The target was an actinomycete 3-alpha-(or 20-beta)-hydroxysteroid dehydrogenase. Its binding site was formed from helical segments and loops, including the C-terminal tail, and the binder was a nanobody.

Target sequence: MLAAAEAAATQFGGIDIVVNNASALDRSGTEELSMKRYDLMQDINTRGTFLLSKAAIPQLRKAANPHILTLSPPLNLSPVWVGAHLGYTLSKYGMSLCTVGLAEELKADGIAANSLWPRTLIDTAAVRNIIGGASQARTPEIIADAAYAILARPSRECTGNLFIDDEVLAAEGVTDLSGYQRGEGELALDIFVDPA

Starting nanobody: DVQLVESGGGLVQPGGSLRLSCAASGDVLGIVRAGWYRQAPGKQRELVATIKYDGSTNYADSVKGRFTISRDNAKNTVYLQMNSLRPEDTAVYYCNAYILPRDFGAMDYWGQGTLVTVSS

Predicted complex (target, then binder):
Amino acid sequence: MLAAAEAAATQFGGIDIVVNNASALDRSGTEELSMKRYDLMQDINTRGTFLLSKAAIPQLRKAANPHILTLSPPLNLSPVWVGAHLGYTLSKYGMSLCTVGLAEELKADGIAANSLWPRTLIDTAAVRNIIGGASQARTPEIIADAAYAILARPSRECTGNLFIDDEVLAAEGVTDLSGYQRGEGELALDIFVDPA
Amino acid sequence: DVQLVESGGGLVQPGGSLRLSCAASGDVLGIVRAGWYRQAPGKQRELVATIKYDGSTNYADSVKGRFTISRDNAKNTVYLQMNSLRPEDTAVYYCNAYILPRDFGAMDYWGQGTLVTVSS
């Protein structure tokens, strides 16, 4: 990881933005979850987020508007969410704890650390082909547009947030979200998001 | 294939009591939030009471002190205890619940309704 970050900086002249988007998913309950799958989720989700961020800090410190953006959920401690998929939850909440901790640790450096999570299911290949519910999902463009809005903000003025995509867009004045919806049915909430 | 089924409606005299039940069946890991709504003939559906997973509740002003919403998370069931019933409580009562299935994504579900008639 450190060598890859140094090679990227050498080849491209620096690193301004890190996006922690890699994720592993296993929905097994505690008794059914193998430790191999537990370890995989921890390694990719939490450890991967920590390691990539750690490796990039020296280059991010040199950037004019450095951002670490992590695709991870709000830290909702409601037992109905935490208890549903505990192994997965631990691995994803570890990513969001990286955001909260890095934001404080790197504040003096002016390196932003924020998380972003969708309010609803997102129409990805996994949803379309494995999970189901694409007709109750928004298009991936909503996440991309929200990410762009966050990353465009001055890094010293936007850090430590656990954002929800449509709230980011609303803050930018975008309130008509119908263009992100493929179907006409009611949208399904993503995991970890409470209804209004 | 989640379903909500209400029961407990019927005819009751003013001042009487009824207990409505709403059972969630199918792929249910939990009920994130539930509530009771009612619709009198010729009127719009209105909120009666809600209950969150942690047990916190909210009531319409017209039923405060008379109605009590509760839940049994082990049975995936929500209740509405209706006391001191009045003729104006006559309506079809609907159960609503945000339900977390095993798949990702909680969704809003409605029951088909149960009729409560309060008359002398």
């Amino acid at each position: 990881m450190l060598a890859a970050a140094e090679a990227a900086a050498t080849q491209f002249g620096g690193i301004d933005i890190v996006v922690n988007n890699a994720s592993a998913l296993d929905r097994s309950g505690t008794e059914e979850l193998s430790m191999k799958r537990y370890d995989l989720m921890q390694d990719i989700n939490t450890r991967g987020t920590f390691l990539l961020s750690k490796a990039a800090i020296p280059q991010l410190r040199k950037a004019a508007n450095p951002h670490i953006l992590t695709l991870s959920p709000p830290l909702n401690l409601s037992p109905v969410w935490v208890g549903a998929h505990l192994g997965y939850t631990l691995s994803k909440y570890g990513m969001s704890l990286c955001t909260v901790g890095l934001a404080e640790e790197l504040k003096a450096d002016g390196i932003a650390a924020n998380s972003l999570w969708p309010r609803t299911l997102i129409d990805t290949a996994a949803v379309r082909n494995i999970i189901g519910g694409a007709s109750q999902a928004r298009t991936p463009e909503i996440i991309a547009d929200a990410a762009y809005a966050i990353l465009a903000r001055p890094s010293r003025e936007c850090t430590g947030n656990l954002f929800i995509d449509d709230e980011v867009l609303a803050a930018e004045g975008v309130t008509d979200l119908s263009g992100y919806q493929r179907g006409e049915g009611e949208l399904a909430l993503d995991i970890f998001v409470d209804p209004a | 294939d989640v379903q909500l089924v209400e029961s407990g409606g019927g005819l009751v005299q003013p001042g009487g009591s009824l207990r409505l039940s709403c059972a969630a069946s199918g792929d249910v890991l939990g009920i994130v939030r539930a509530g009771w709504y009612r619709q009198a003939p010729g009127k719009q559906r209105e909120l009666v009471a809600t209950i969150k997973y942690d047990g916190s509740t909210n009531y319409a002003d017209s039923v405060k002190g008379r109605f009590t919403i509760s839940r049994d998370n082990a049975k995936n069931t929500v209740y509405l205890q209706m006391n001191s019933l009045r003729p104006e409580d006559t309506a079809v009562y609907y159960c609503n619940a945000y339900i977390l299935p095993r798949d990702f994504g909680a969704m809003d579900y409605w029951g088909q309704g149960t009729l409560v008639t309060v008359s002398s």

Residues are numbered sequentially along each chain, not by an antibody scheme. Nothing was measured: all structures and effects on binding were computed. Each design was made from, and compared with, the best one so far, called the parent. Changes always refer to the nanobody.

The first design changed Y to V at position 53 in CDR2, where the tyrosine lay against target P79 and V80. The variant was predicted to bind more weakly than the parent and was set aside. It could not be placed reliably on the target. Perhaps the short, branched valine offered neither the ring's broad surface nor a polar contact in its place.

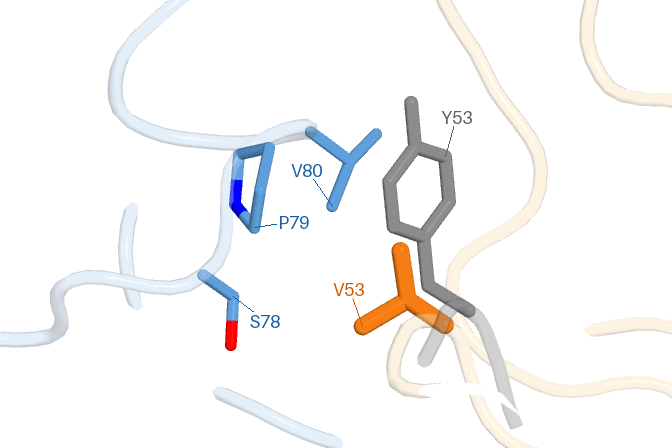
Y to V at position 53 beside target S78, P79 and V80, with the old side chain gray, the new one orange and target residues blue. The close-ups each come from a single predicted structure, whose polar contacts are dashed; only those that persist from model to model count as bonds in the text.

The next design changed D to N at position 108 in CDR3, where the aspartate sat near the like charge of target E186. The complex was predicted to be tighter, and this design became the parent. The asparagine rested against E186 and hydrogen-bonded to it. An amide keeps the shape of a carboxylate but is neutral and can donate a hydrogen bond, so the change probably turned repulsion into attraction.

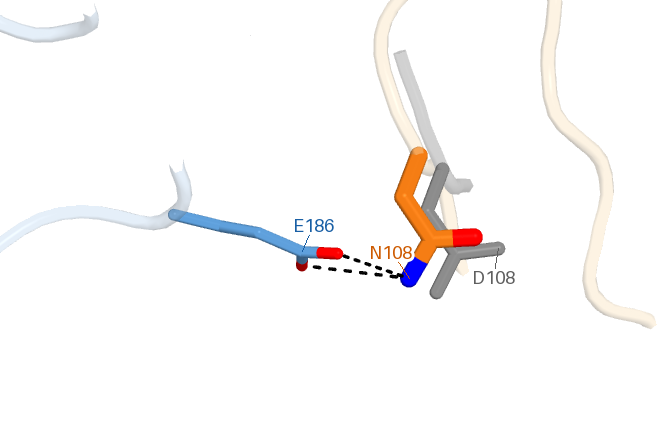
D to N at position 108, with target E186.

F to P at position 104 replaced a CDR3 ring nestled among target L25, R27, Y88, I131 and I191. The change was expected to leave the nanobody less able to bind, and was dropped. The proline reached only I131. Its small size and its restriction of the loop backbone may both have contributed.

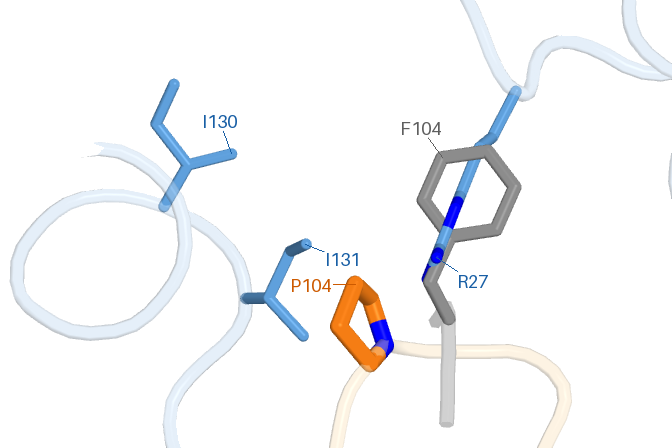
F to P at position 104 with target R27, I130 and I131, the old binder laid onto the new pose.

Another design combined Y to D at position 53 with F to W at position 104, replacing the rings at target P79 and V80 and in the pocket around Y88. Predicted binding moved neither up nor down, and the parent stayed. The aspartate touched target S78 and V80, hydrogen-bonding to the serine and to the valine's backbone. The tryptophan kept only I131, and nanobody V32 lost target P195. New polar bonds may have offset lost packing, though the two effects could not be separated.

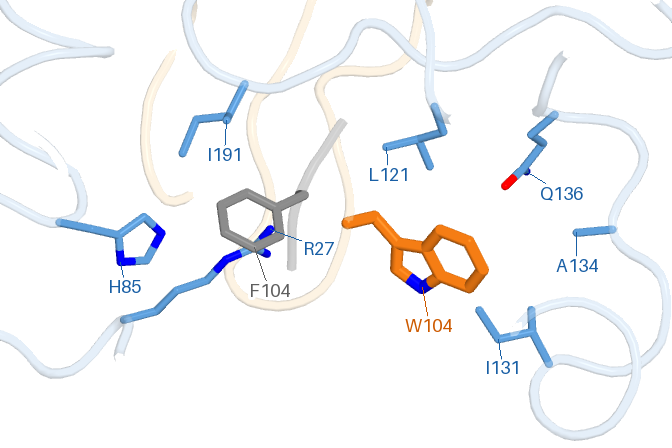
F to W at position 104, with target residues including R27, H85, I131 and I191.

D to L at position 103 in CDR3 replaced an aspartate that formed a salt bridge with target R27. The variant was predicted to bind on par with the parent and was not kept. The leucine only grazed R27. The bridge apparently contributed little, as is common when water competes for both charges.

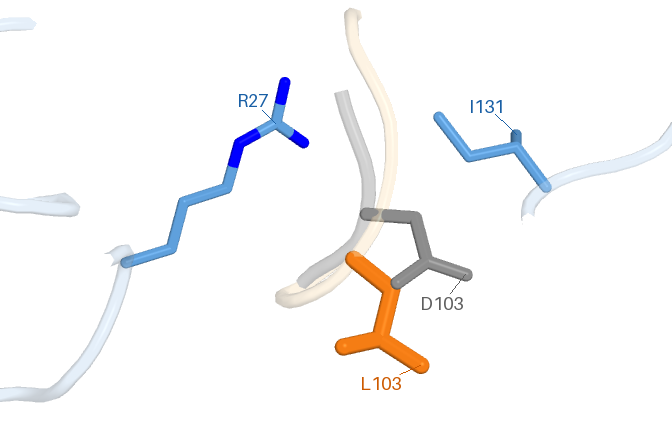
D to L at position 103, with target R27 and I131.

In CDR1, G to N at position 30 was paired with V to L at position 32. The glycine had brushed target V80, while the valine sat against V80, W81 and P195. The modelled complex was less tight, and the pair was discarded. The asparagine met V80 and the leucine kept the valine's partners, but nanobody Y53 lost target P79 and nanobody A106 lost target W81. Added bulk at either position may have nudged the nanobody out of place.

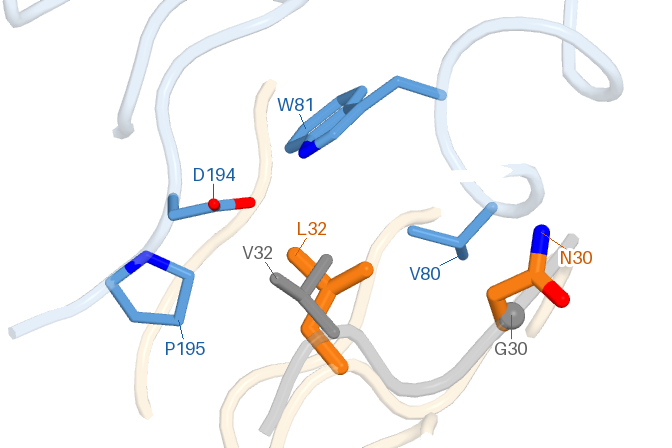
V to L at position 32 and G to N at position 30, with target V80, W81, D194 and P195.

D to N at position 103 put an amide in place of the charge paired with target R27. The nanobody was predicted to be just as able to bind, so the parent stood. The asparagine made only glancing contact with target R27 and I131. With both polar and nonpolar replacements tolerated, the salt bridge seemed dispensable.

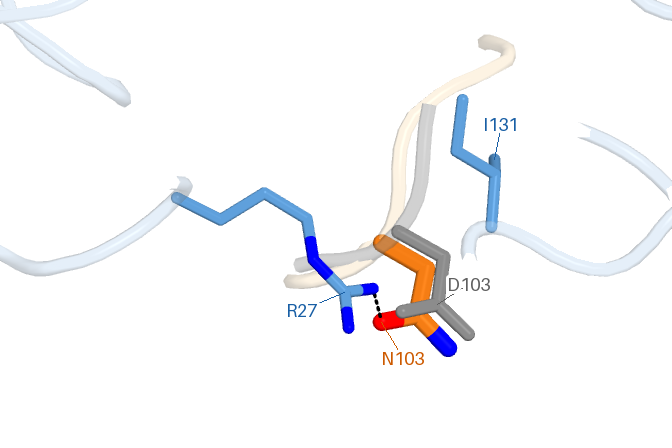
D to N at position 103, with target R27 and I131.

G to Y at position 30 altered the glycine at the edge of target V80 on its own. Computed binding moved downward, and the change was dropped. The tyrosine lay against target V80 and A84, but nanobody Y53 and A106 again lost their respective contacts with P79 and W81. The recurrence suggested that a side chain here disturbed the wider fit, by crowding or by limiting backbone freedom.

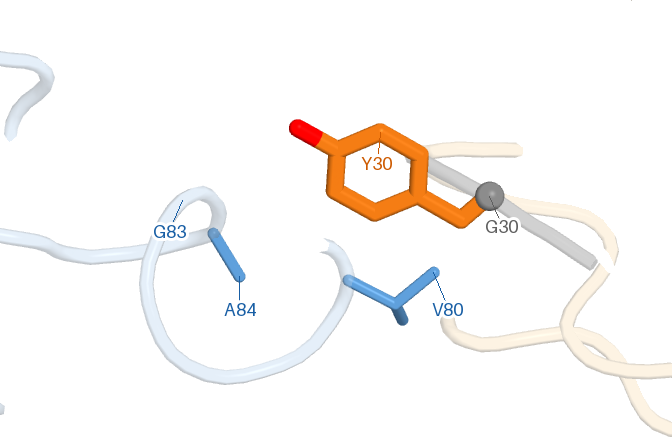
G to Y at position 30, with target V80, G83 and A84.

G to F at position 105 came with A to M at position 106, both in CDR3. The glycine had skimmed target L121, L189 and I191; the alanine touched W81 and made a backbone-to-backbone hydrogen bond with L189. Binding was expected to match the parent's, and neither change was kept. The phenylalanine met target L121, I131 and A188, while the methionine retained the backbone bond and lay against W81, L189 and P195. Why the added contact brought no gain was unclear.

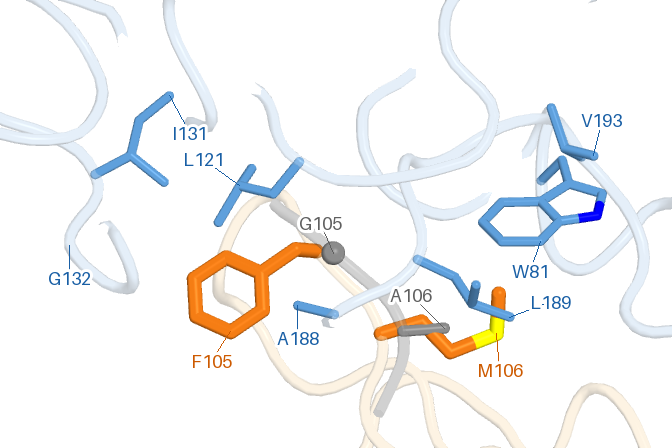
A to M at position 106 and G to F at position 105, with target residues including W81, L121, I131 and L189.

Y to L at position 53 and Y to S at position 98 replaced the CDR2 ring on target P79 and V80 and a CDR3 ring on target L189 and P195. The complex was predicted to be far less tight, and the design was discarded. No dependable binding arrangement emerged. Losing aromatic surface at two nonpolar patches was a plausible cause, although neither change was tested alone.

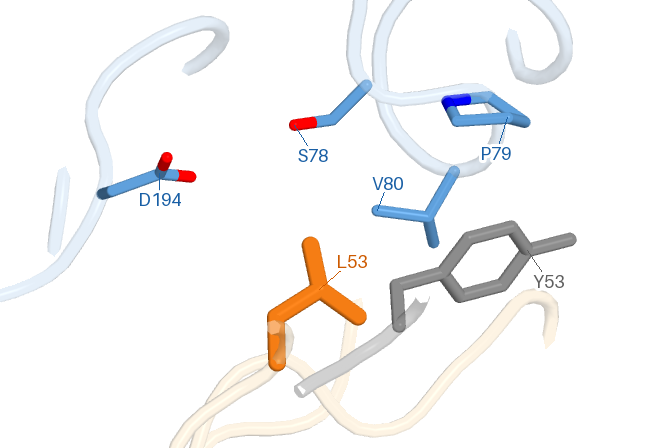
Y to L at position 53, with target S78, P79, V80 and D194.

G to L at position 105 returned to the glycine lying loosely by target L121, L189 and I191. The change was expected to leave binding about the same and was not adopted. The leucine settled against L121, while nanobody D103 lost its bridge to target R27. The position seemed to accept bulk without rewarding it.

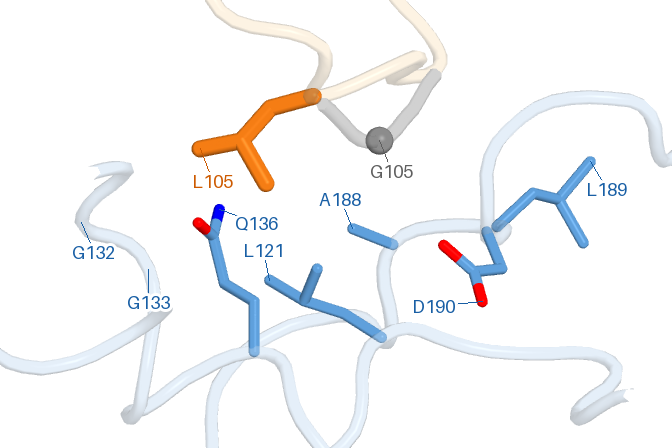
G to L at position 105, with target residues including L121, Q136, A188 and L189.

Y to W at position 98 was combined with A to S at position 106. The tyrosine had covered target L189 and P195, and the alanine had touched W81 while bonding to the L189 backbone. Predicted binding moved upward, making this design the parent. The tryptophan kept the tyrosine's partners; the serine kept the backbone bond but left W81. The larger ring may have covered the nonpolar patch better, but the gain could be credited only to the pair.

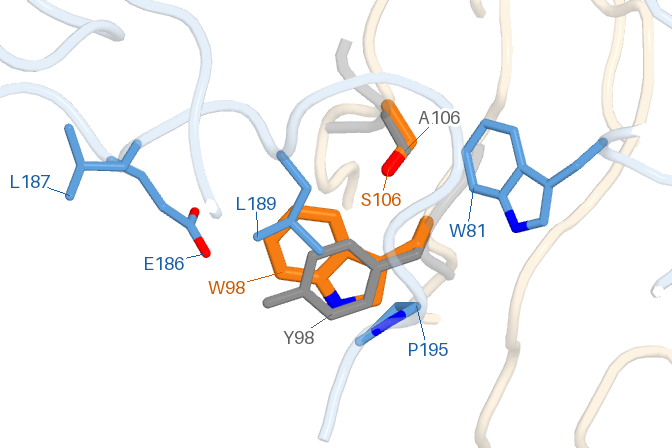
Y to W at position 98 and A to S at position 106, with target W81, E186, L187, L189 and P195.

F to L at position 104 replaced a ring that, in this parent, touched target R27, Y88, I130 and I191. The variant was predicted to bind comparably, and the phenylalanine stayed. The leucine found target L121, I130 and I131 instead. A sizeable hydrophobic side chain apparently could serve here without being aromatic.

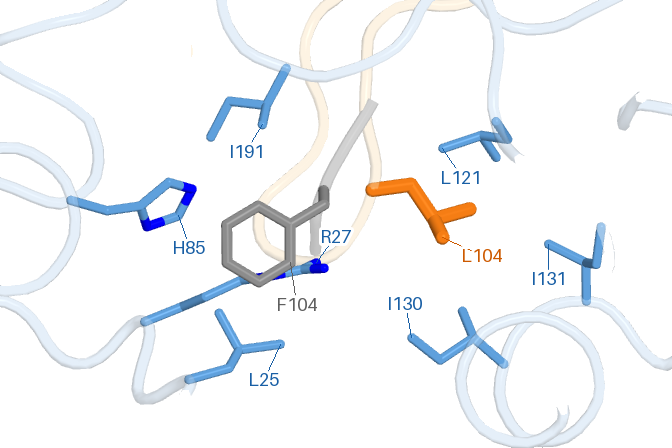
F to L at position 104, with target residues including R27, L121, I130, I131 and I191.

W to Q at position 98 and N to Q at position 108 altered the residues resting on target L189 and P195 and on target E186, respectively. The modelled complex was less tight, so the parent remained. Q98 still touched L189 and P195, Q108 hydrogen-bonded to E186 through its own backbone, and nanobody M107 gained contact with E186. A slender polar side chain probably covered the nonpolar patch less well than a ring, though the longer amide at 108 may also have mattered.

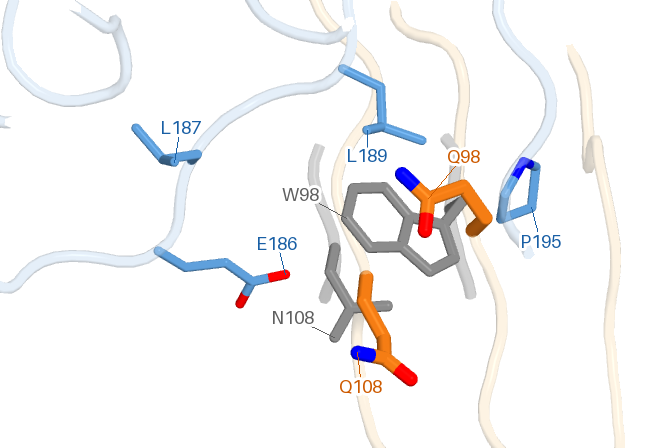
W to Q at position 98 and N to Q at position 108, with target E186, L187, L189 and P195.

T to A at position 57 in CDR2 accompanied M to F at position 107 in CDR3. The threonine had no persistent target contact, and the methionine lay against target Q136 and A188. The nanobody was predicted to be better able to bind, and this design became the parent. The alanine likewise stayed clear of the target, while the phenylalanine kept the methionine's partners and added L121. A rigid ring may have filled that space better, although an indirect effect of the alanine could not be excluded.

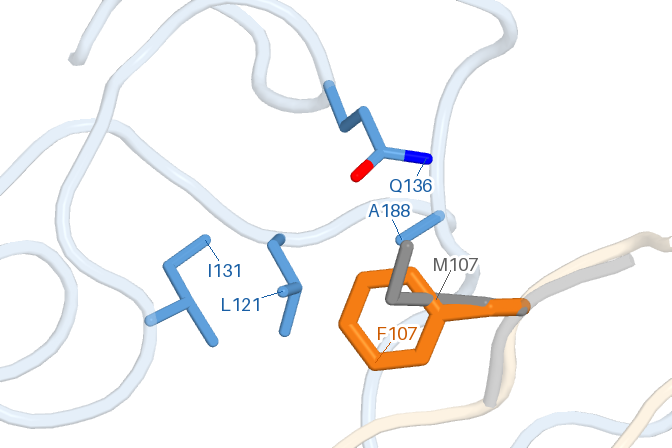
M to F at position 107, with target L121, I131, Q136 and A188.

S to K at position 106 changed the residue whose backbone bonded to that of target L189. Computed binding fell sharply, and the change was dropped. The variant had no well-defined placement on the target. Since methionine had been tolerated here in an earlier pair, a charge in largely nonpolar surroundings was a likelier cause than length alone.

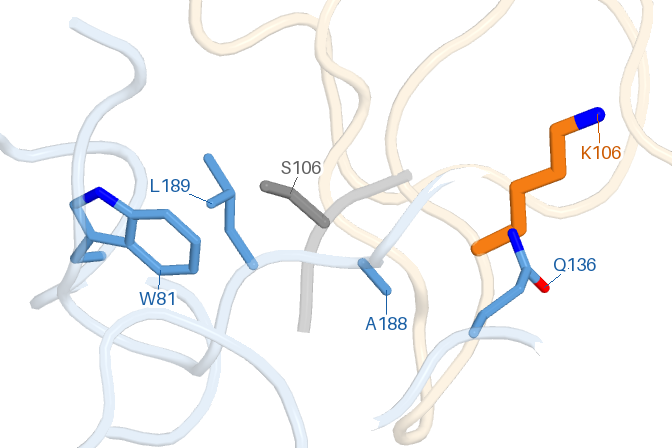
S to K at position 106 with target W81, Q136, A188 and L189, the variant laid onto the earlier design's pose.

V to W at position 32 was paired with F to Q at position 107. The valine had fitted against target V80, W81 and P195, and the phenylalanine against L121, Q136 and A188. The variant was predicted to bind far more weakly, and the parent stood. The tryptophan exchanged W81 for D194; the glutamine hydrogen-bonded to the E186 backbone but otherwise kept only A188. Nanobody R33 lost target P195, and nanobody Y53 lost target P79. Crowding at 32 and reduced nonpolar contact at 107 were both plausible causes.

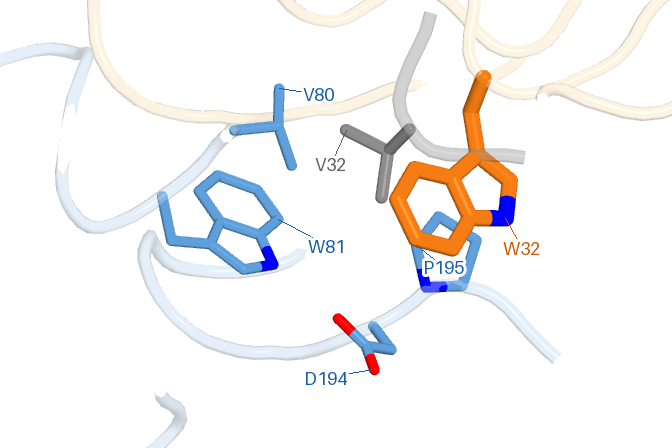
V to W at position 32, with target V80, W81, D194 and P195.

The best design overall carried T to A at position 57, Y to W at 98, A to S at 106, M to F at 107 and D to N at 108. It was predicted to bind far better than the starting nanobody, with a confidently modelled interface.

Final nanobody: DVQLVESGGGLVQPGGSLRLSCAASGDVLGIVRAGWYRQAPGKQRELVATIKYDGSANYADSVKGRFTISRDNAKNTVYLQMNSLRPEDTAVYYCNAWILPRDFGSFNYWGQGTLVTVSS

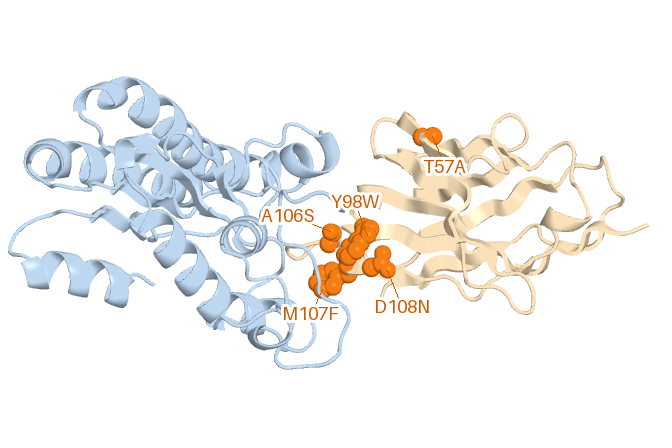
The final complex, with the target pale blue, the nanobody pale orange and side chains that differ from the start as orange spheres.

Taken together, the predictions favored broad nonpolar contact from CDR3: tryptophan at 98 on target L189 and P195, a sizeable hydrophobic residue at 104 in the pocket around Y88, and phenylalanine at 107 against L121, Q136 and A188. Support for W98 and F107 came only from paired changes. The clearest single preference was for asparagine over aspartate at 108, beside target E186. Position 106 suited an uncharged residue with its backbone bonded to target L189. Nanobody V32, Y53 and L100 covered the patch spanning target P79 to W81, while R33, never varied, bonded to the backbone of P195 and A196. Positions 103 and 105 were tolerant.

The predictions argued against replacing glycine at 30, proline at 104 and lysine at 106. They also disfavored aliphatic replacements at 53 and, on the evidence of paired changes, larger residues at 32 and polar replacements for the rings at 98 and 107.